The target is a DUF7344 domain-containing protein from Halosimplex.

Target sequence: MTVDDEDELDTAFELLADRRRRAVVEFLRAAPRGALELPALVDAVATECEADPDALASSLHHRHLPKLDDAGVVEFDREEGVVSYDSHPLVERCLDVAQSYRSDQWMHRSSKSD

Starting nanobody, numbered sequentially along the chain: DVQLQESGGGLVQAGGSLRLSCAASGSSIEDGFWGWWRQAPGKEREFVARIIGKSLIKLADSVKGRFTISIDSAENTLALQMNRLKPEDTAVYYCFAAVYSRYWGQGTQVTVSS

The predicted pose of the binder on its target:
Amino acid sequence: MTVDDEDELDTAFELLADRRRRAVVEFLRAAPRGALELPALVDAVATECEADPDALASSLHHRHLPKLDDAGVVEFDREEGVVSYDSHPLVERCLDVAQSYRSDQWMHRSSKSD
Amino acid sequence: DVQLQESGGGLVQAGGSLRLSCAASGSSIEDGFWGWWRQAPGKEREFVARIIGKSLIKLADSVKGRFTISIDSAENTLALQMNRLKPEDTAVYYCFAAVYSRYWGQGTQVTVSS
């Protein structure tokens, strides 16, 4: 693994260290065409994160979506108000692990040996 | 285009139960995220429950342990089972979907008497 590979890992983990950014990618992946209009995305993320929708809309528009867009994980079309998922293998692998962890917690509770 | 039709609302005594149903057309209920919001007189609309796919369920704290959300893939319907109802649950209940855009049902009135 090279230094550039370690930087990509650091970027992916930093992108995914926030519940709101994880939820954005998860909901876009669940959408049939990989895209949501911004109001629909805000509502989904707000319910997931138990956040005020107006405050969340501001932070998504000005901080989280630009960060995901700059990293090539989503495309944020500001004129049409549409966010679409742009496949990202490393981010997908990280999210698959996180989703598997949540499924195990949901179905089995954390009762196994720790 | 997704269309949503709620049913099952009505008047019930405190402590009673109701089951709301939402028939969906224009998209598979297994795709995207689906849920229930409610709006009481003089209040803002608030989140009640949502489901992603057939298994990723979230409920508002105020209804945990009393309400259950589910889908019937064969009938393409979303359900909300409401038990141990309280006067505070009195509201218009709306079915919601985020598939590409927001889609809202017309709402069904639930009234819980003391």
């Amino acid at each position: 693994m090279t230094v550039d590979d370690e930087d990509e890992l650091d970027t992916a983990f930093e992108l995914l260290a926030d519940r709101r950014r994880r939820a954005v990618v998860e909901f876009l992946r669940a959408a049939p065409r990989g895209a949501l209009e911004l109001p629909a995305l805000v509502d989904a993320v707000a319910t997931e994160c138990e956040a005020d929708p107006d405050a969340l809309a501001s932070s998504l528009h000005h901080r989280h979506l630009p960060k995901l867009d700059d990293a090539g994980v989503v495309e944020f079309d500001r004129e049409e108000g549409v966010v679409s998922y742009d496949s990202h293998p490393l981010v997908e692998r990280c999210l698959d692990v996180a989703q598997s962890y949540r499924s195990d917690q949901w179905m089995h509770r954390s009762s196994k040996s720790d | 285009d997704v269309q949503l039709q709620e049913s099952g609302g009505g008047l019930v005594q405190a402590g009673g139960s109701l089951r709301l149903s939402c028939a969906a057309s224009g998209s598979s209920i297994e795709d995207g995220f689906w849920g229930w919001w409610r709006q009481a007189p003089g209040k803002e609309r608030e989140f009640v429950a949502r489901i992603i796919g057939k298994s990723l369920i979230k409920l508002a704290d105020s209804v945990k342990g009393r309400f259950t959300i589910s889908i019937d893939s064969a009938e393409n319907t979303l359900a909300l089972q409401m038990n141990r109802l309280k006067p505070e649950d009195t509201a218009v209940y709306y079915c919601f979907a985020a598939v590409y855009s927001r889609y809202w049902g017309q709402g069904t009135q639930v009234t819980v008497s003391s």

All structures and binding outcomes here were computed, and none was measured in an experiment.

## Design 1: S101L + R102E

In the starting nanobody, our first reference, S101 hydrogen-bonded to target E37, while R102 lay against target P39, A40 and D43 and formed a salt bridge with D43. Against this reference, S101L + R102E was predicted to make a far poorer binder.

No reliable binding pose emerged, and both replacements were dropped. Leucine's side chain cannot hydrogen-bond and glutamate would face another negative charge, so either could have suited this acidic patch badly.

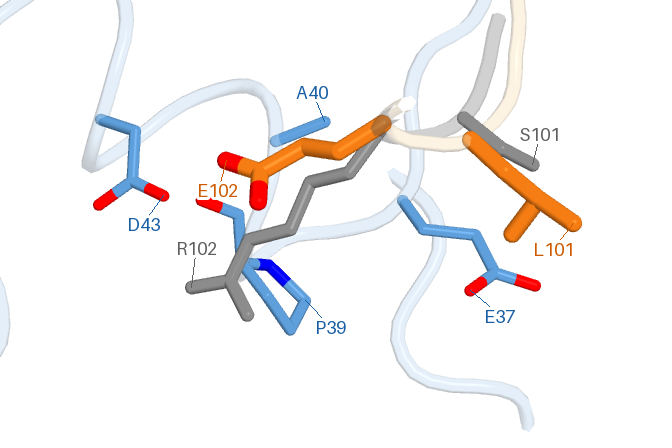
S101L + R102E near target E37, P39, A40 and D43, with old side chains gray, new ones orange and target residues blue. The close-ups each come from a single predicted structure, whose polar contacts are dashed; the text counts only contacts that most of the models share.

## Design 2: F33G + R50Y

The binder's F33, in the CDR1 loop, rested on target F27 and A44, and R50 in CDR2 formed a salt bridge with target E48. The model suggested that F33G + R50Y left affinity far lower than before.

The binder could not be placed with confidence, and the reference stood. Removing a hydrophobic side chain and a charge pair together probably cost too much.

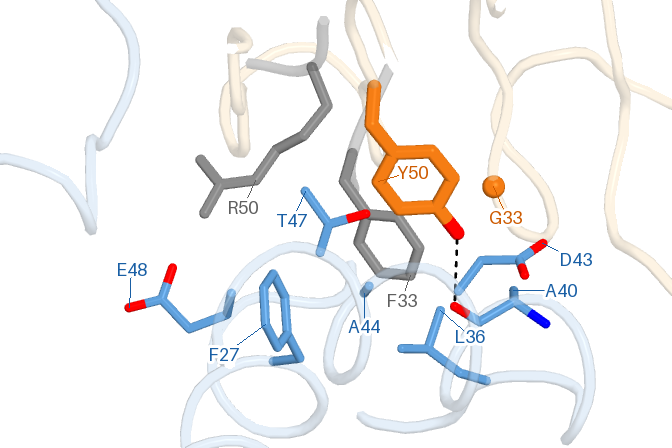
F33G + R50Y with target residues including F27, A44 and E48.

## Design 3: G32T + F96L

Binder G32 made a backbone-to-backbone hydrogen bond with target A30, while F96 only grazed target D43. The binder bearing G32T + F96L was predicted to underperform the reference.

T32 touched target P32 but lost the hydrogen bond, and L96 still only grazed D43. Binder F33 and V99 also lost their contacts with target F27 and P32, respectively. Glycine may permit a close backbone approach that branched threonine hinders. Neither replacement was kept.

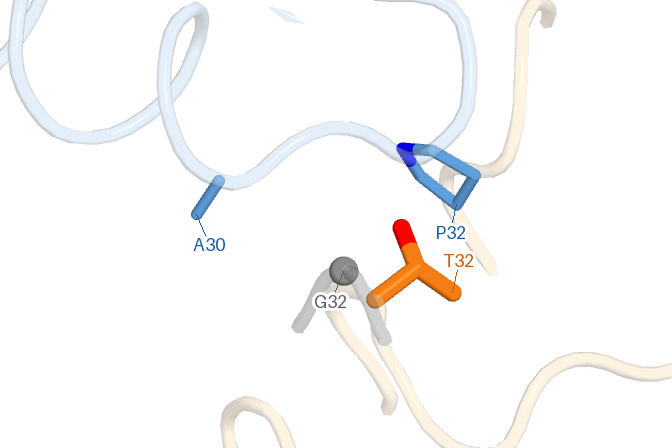
G32T beside target A30 and P32.

## Design 4: K58Q + Y100W

Binder K58 hydrogen-bonded to the backbone of target E48, despite sitting near the target's positive R19. Y100 in CDR3 lay against target A35, E37 and V82, with a backbone hydrogen bond to E37. Against the reference, K58Q + Y100W was predicted to give a much poorer binder.

The pair yielded no dependable pose and was discarded. Tryptophan may fit poorly where tyrosine sat, though losing the lysine could also matter.

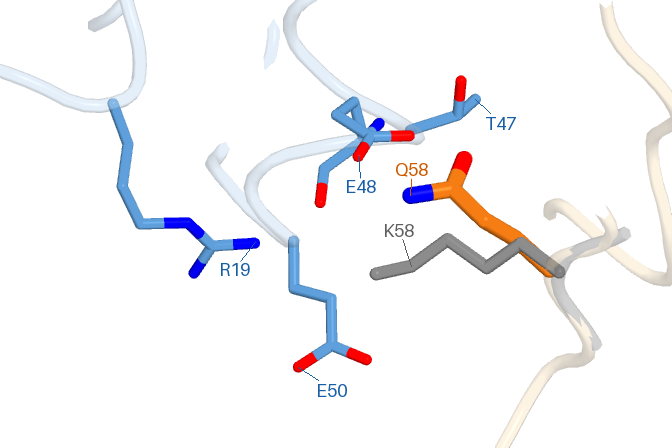
K58Q laid onto the reference pose, near target R19, T47, E48 and E50.

## Design 5: K54G + R102S

Binder K54 had no consistent target contact, whereas R102 touched target P39 and A40 and paired with D43. The model suggested that K54G + R102S raised affinity, and this design became the reference.

S102 touched A40 and hydrogen-bonded to D43, binder F96 settled against D43, and G54 made no steady contact. A small polar residue may let this region sit closer, offsetting the lost salt bridge, although K54G could have contributed indirectly.

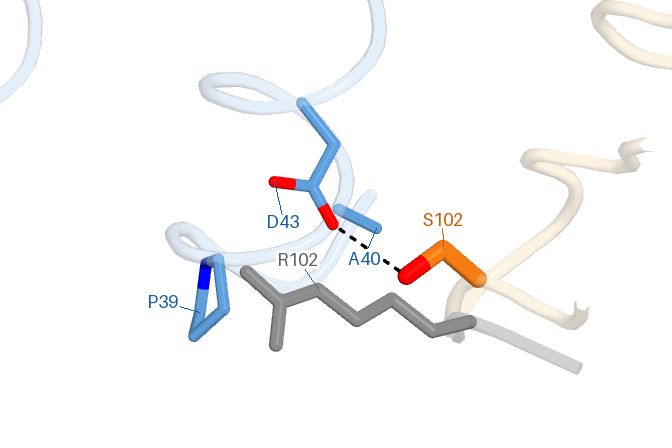
R102S beside target P39, A40 and D43.

## Design 6: I52F + S102T

Binder I52 leaned on target F27, and S102 contacted target A40 and D43. In the prediction, the binder bearing I52F + S102T fell far short of the reference.

F52 reached target E26, F27 and A30, T102 preserved serine's contacts, and binder A98 gained contact with target A40. These contacts do not explain the loss, though the larger ring may have fitted awkwardly. The reference stayed.

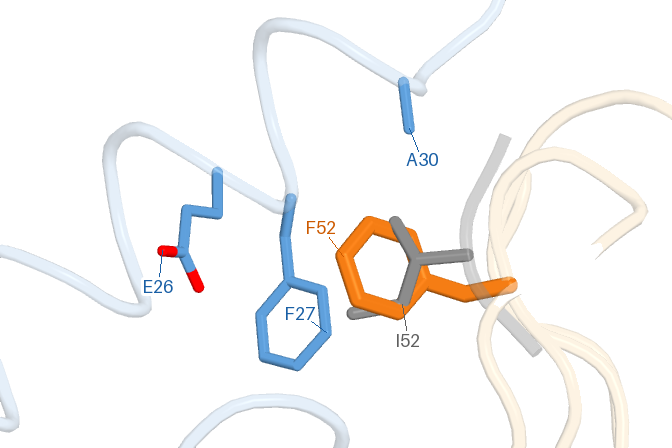
I52F beside target E26, F27 and A30.

## Design 7: G53W + Y100H

Binder G53 just brushed target A30, while Y100 covered target A35, E37 and V82. Compared with the reference, G53W + Y100H was predicted to produce a far weaker binder.

No convincing complex was found, and both replacements were set aside. Tryptophan may have lacked room at a glycine site, and histidine offers less hydrophobic surface than tyrosine.

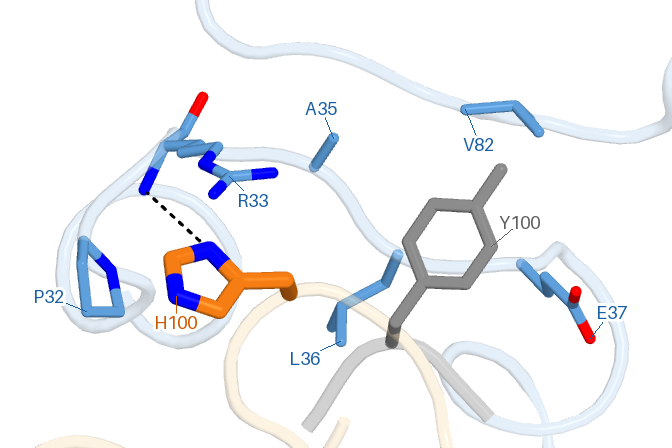
Y100H with target residues including A35, L36, E37 and V82.

## Design 8: D31E + A98V

Binder D31 rested on target P32, and A98 scarcely reached target L36 and A40. The model put affinity higher with D31E + A98V, and both replacements entered the reference.

E31 still touched P32, while V98 nestled against target L36, A40 and A44. Binder F96 lost its contact with target D43. Valine's two extra methyl groups plausibly filled a hydrophobic gap, but its effect was not tested apart from D31E.

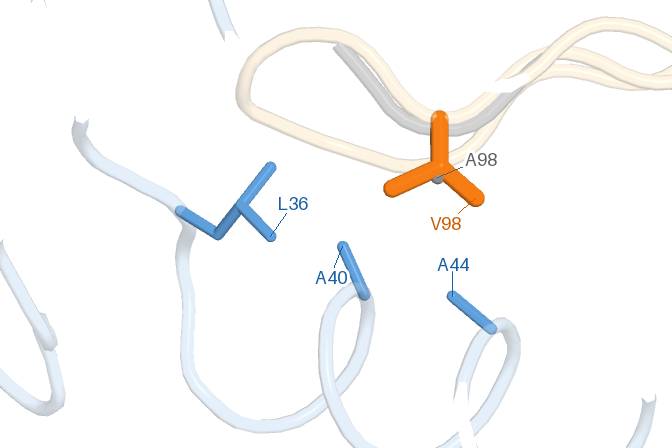
A98V beside target L36, A40 and A44.

## Design 9: E31Y + Y100D

Binder E31 touched target P32, and Y100 now spanned target A35, L36, E37 and V82. The binder bearing E31Y + Y100D was computed to underperform the reference by a wide margin.

Y31 still touched P32. D100 retained the backbone hydrogen bond to E37 but none of tyrosine's packing, suggesting that this bond alone is not enough. A negative charge near E37 may also have hurt. The pair was dropped.

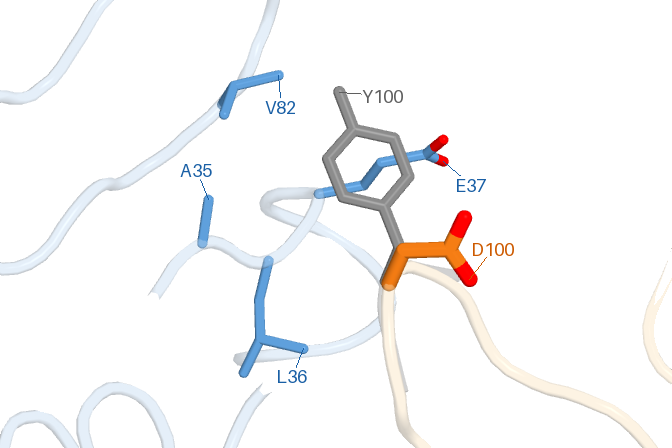
Y100D beside target A35, L36, E37 and V82.

## Design 10: I52T + L56I

In the binder's CDR2, I52 contacted target F27 and L56 contacted target E26. Against the reference, I52T + L56I was predicted to leave binding essentially unchanged.

Both new residues kept those partners, while binder R50 gained contact with target F27, and F96 with target D43. Threonine branches as isoleucine does, which may explain its tolerance at position 52. With no clear gain, the reference remained.

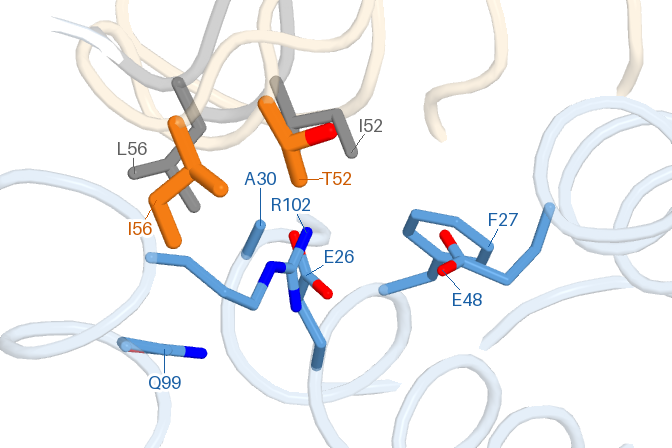
I52T + L56I with target residues including E26, F27 and A30.

## Design 11: V98R + Y100N

Binder V98 sat against target L36, A40 and A44, and Y100 lay along the target strand from A35 to E37. The model suggested that V98R + Y100N left affinity much lower.

The pose was too uncertain to interpret, and neither replacement was retained. Arginine probably brought too much length and charge to a small hydrophobic site, while asparagine could not supply an aromatic surface.

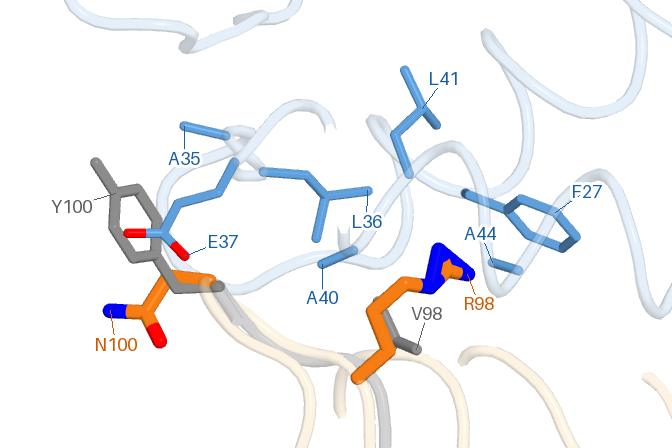
V98R + Y100N laid onto the reference pose, near target A35, L36, E37, A40 and A44.

## Design 12: F33Y + I52K

Binder F33 now touched target F27 and T47, and I52 also rested on F27. The binder bearing F33Y + I52K was predicted to do far worse than the reference.

It had no trustworthy placement and was discarded. An added hydroxyl and a long, charged lysine may both be hard to accommodate beside the target's F27 ring.

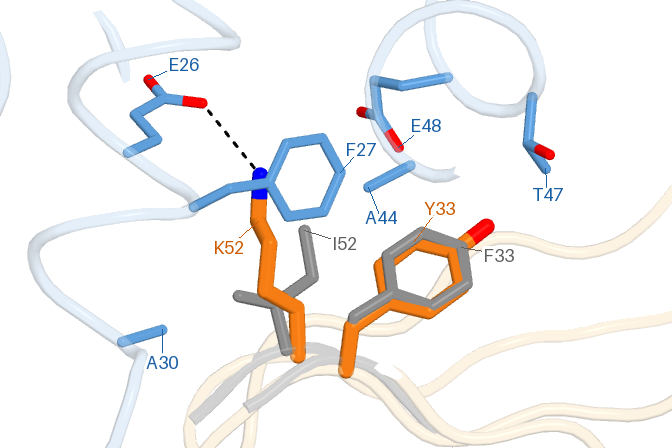
F33Y + I52K with target residues including F27, A44 and T47.

## Design 13: L56Y + S102T

Binder L56 touched target E26, while S102 touched target A40 and hydrogen-bonded to D43. Relative to the reference, L56Y + S102T was predicted to make about as good a binder, and the reference stood.

Y56 contacted target Q99 instead of E26. T102 kept the hydrogen bond and leaned on D43 rather than A40. Threonine's apparent tolerance here points to I52F as the likelier problem in design 6.

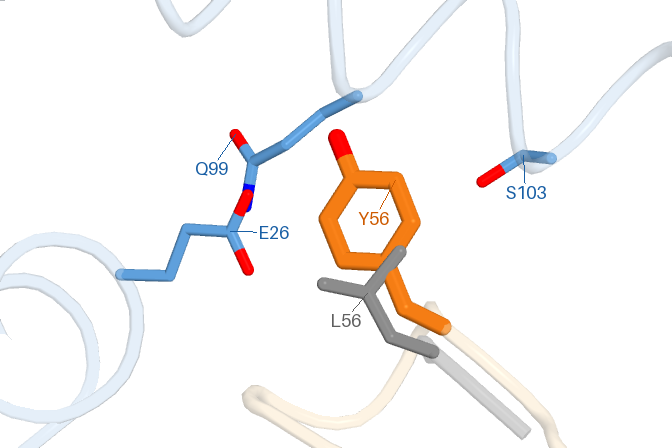
L56Y with target E26, Q99 and S103.

## Design 14: I29V + F33L

Binder I29 made no lasting target contact, and F33 lay against target F27 and T47. The model suggested that I29V + F33L left affinity higher than before, making this the new reference.

V29 likewise lacked a steady contact, while L33 touched target F27 and A44. Binder R50 gained contact with target T47, K58 hydrogen-bonded to that residue's backbone, and F96 returned to target D43. The smaller leucine may have let its neighbors close in, though I29V could share the credit.

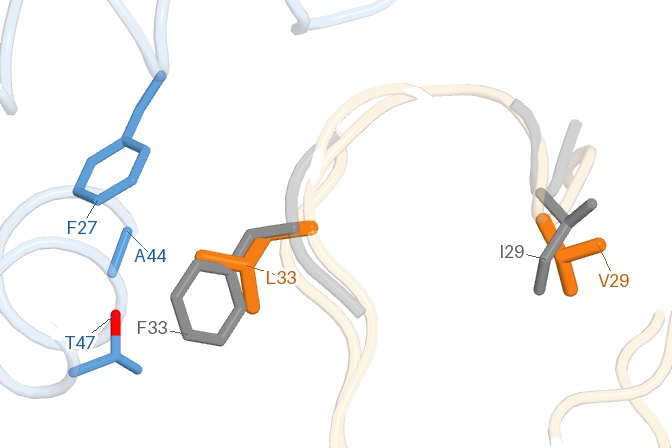
I29V + F33L with target F27, A44 and T47.

## Design 15: E31D + S102R

These replacements restored two starting residues, where binder E31 touched target P32 and S102 contacted target A40 and D43. The binder bearing E31D + S102R was predicted to underperform the reference greatly.

D31 still touched P32, and R102 regained its salt bridge with D43. But the pose shifted, with binder Y100 losing target L36 and gaining R33. Accommodating arginine may have cost more than the salt bridge returned. Neither reversal was kept.

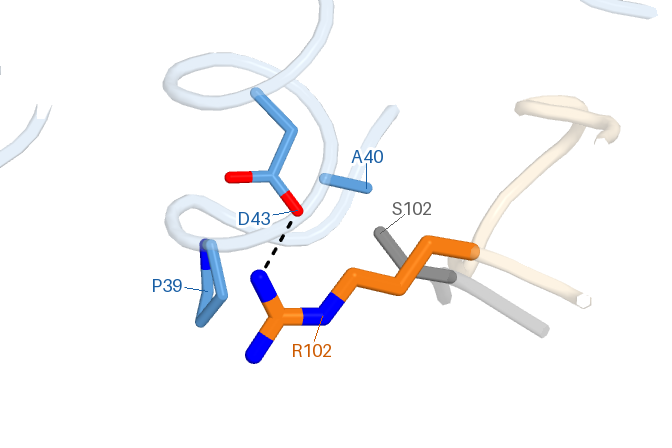
S102R beside target P39, A40 and D43.

## Design 16: L33F + S102D

Binder L33 rested on target F27 and A44, while S102 touched target A40 and hydrogen-bonded to D43. Against the reference, L33F + S102D was predicted to leave a far poorer binder, and it was dropped.

D102 still touched A40 but traded the hydrogen bond for a like charge beside D43. F33 touched target F27, A44 and T47, yet the contacts that binder R50, K58 and F96 had gained in design 14 disappeared. Repulsion and bulk may both have contributed.

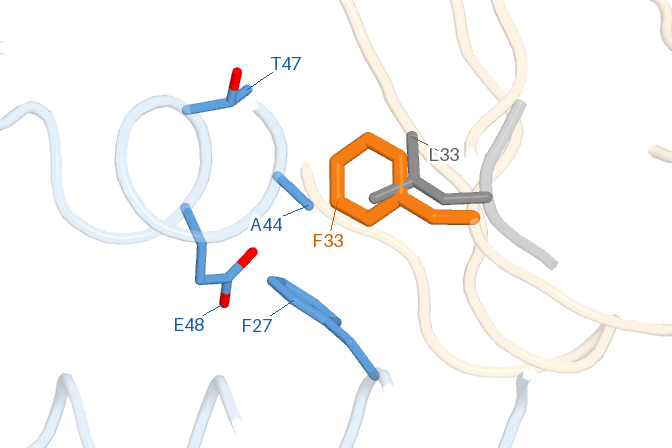
L33F beside target F27, A44, T47 and E48.

## What this target wants

Design 14 was the best overall, carrying I29V + D31E + F33L + K54G + A98V + R102S. It was predicted to bind far better than the starting nanobody, with moderate confidence in its interface.

Final sequence: DVQLQESGGGLVQAGGSLRLSCAASGSSVEEGLWGWWRQAPGKEREFVARIIGGSLIKLADSVKGRFTISIDSAENTLALQMNRLKPEDTAVYYCFAVVYSSYWGQGTQVTVSS

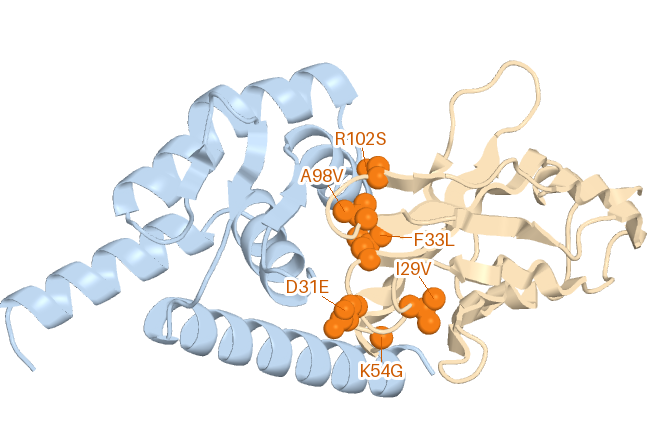
The final complex, with the target pale blue, the binder pale orange and side chains that differ from the start as orange spheres.

The predictions favor hydrophobic side chains of well-matched size: tyrosine at binder position 100 over target A35, L36, E37 and V82, valine at 98 against L36, A40 and A44, and leucine at 33 against F27 and A44. Binder position 52, also beside target F27, appears to accept isoleucine or threonine, while framework W37 and F47 rest on target T47.

They also favor a small hydroxyl side chain at binder position 102, facing target D43, and glycine at 32 for its backbone bond to target A30. The best design kept binder R50 and K58 engaged with target E48, and binder S101 with target E37.

The models argue against acidic residues or arginine at binder position 102, long or bulky residues at 52, glycine or aromatic rings at 33, arginine at 98, and giving up Y100. Because every replacement was tested in a pair, these preferences for single positions remain inferences.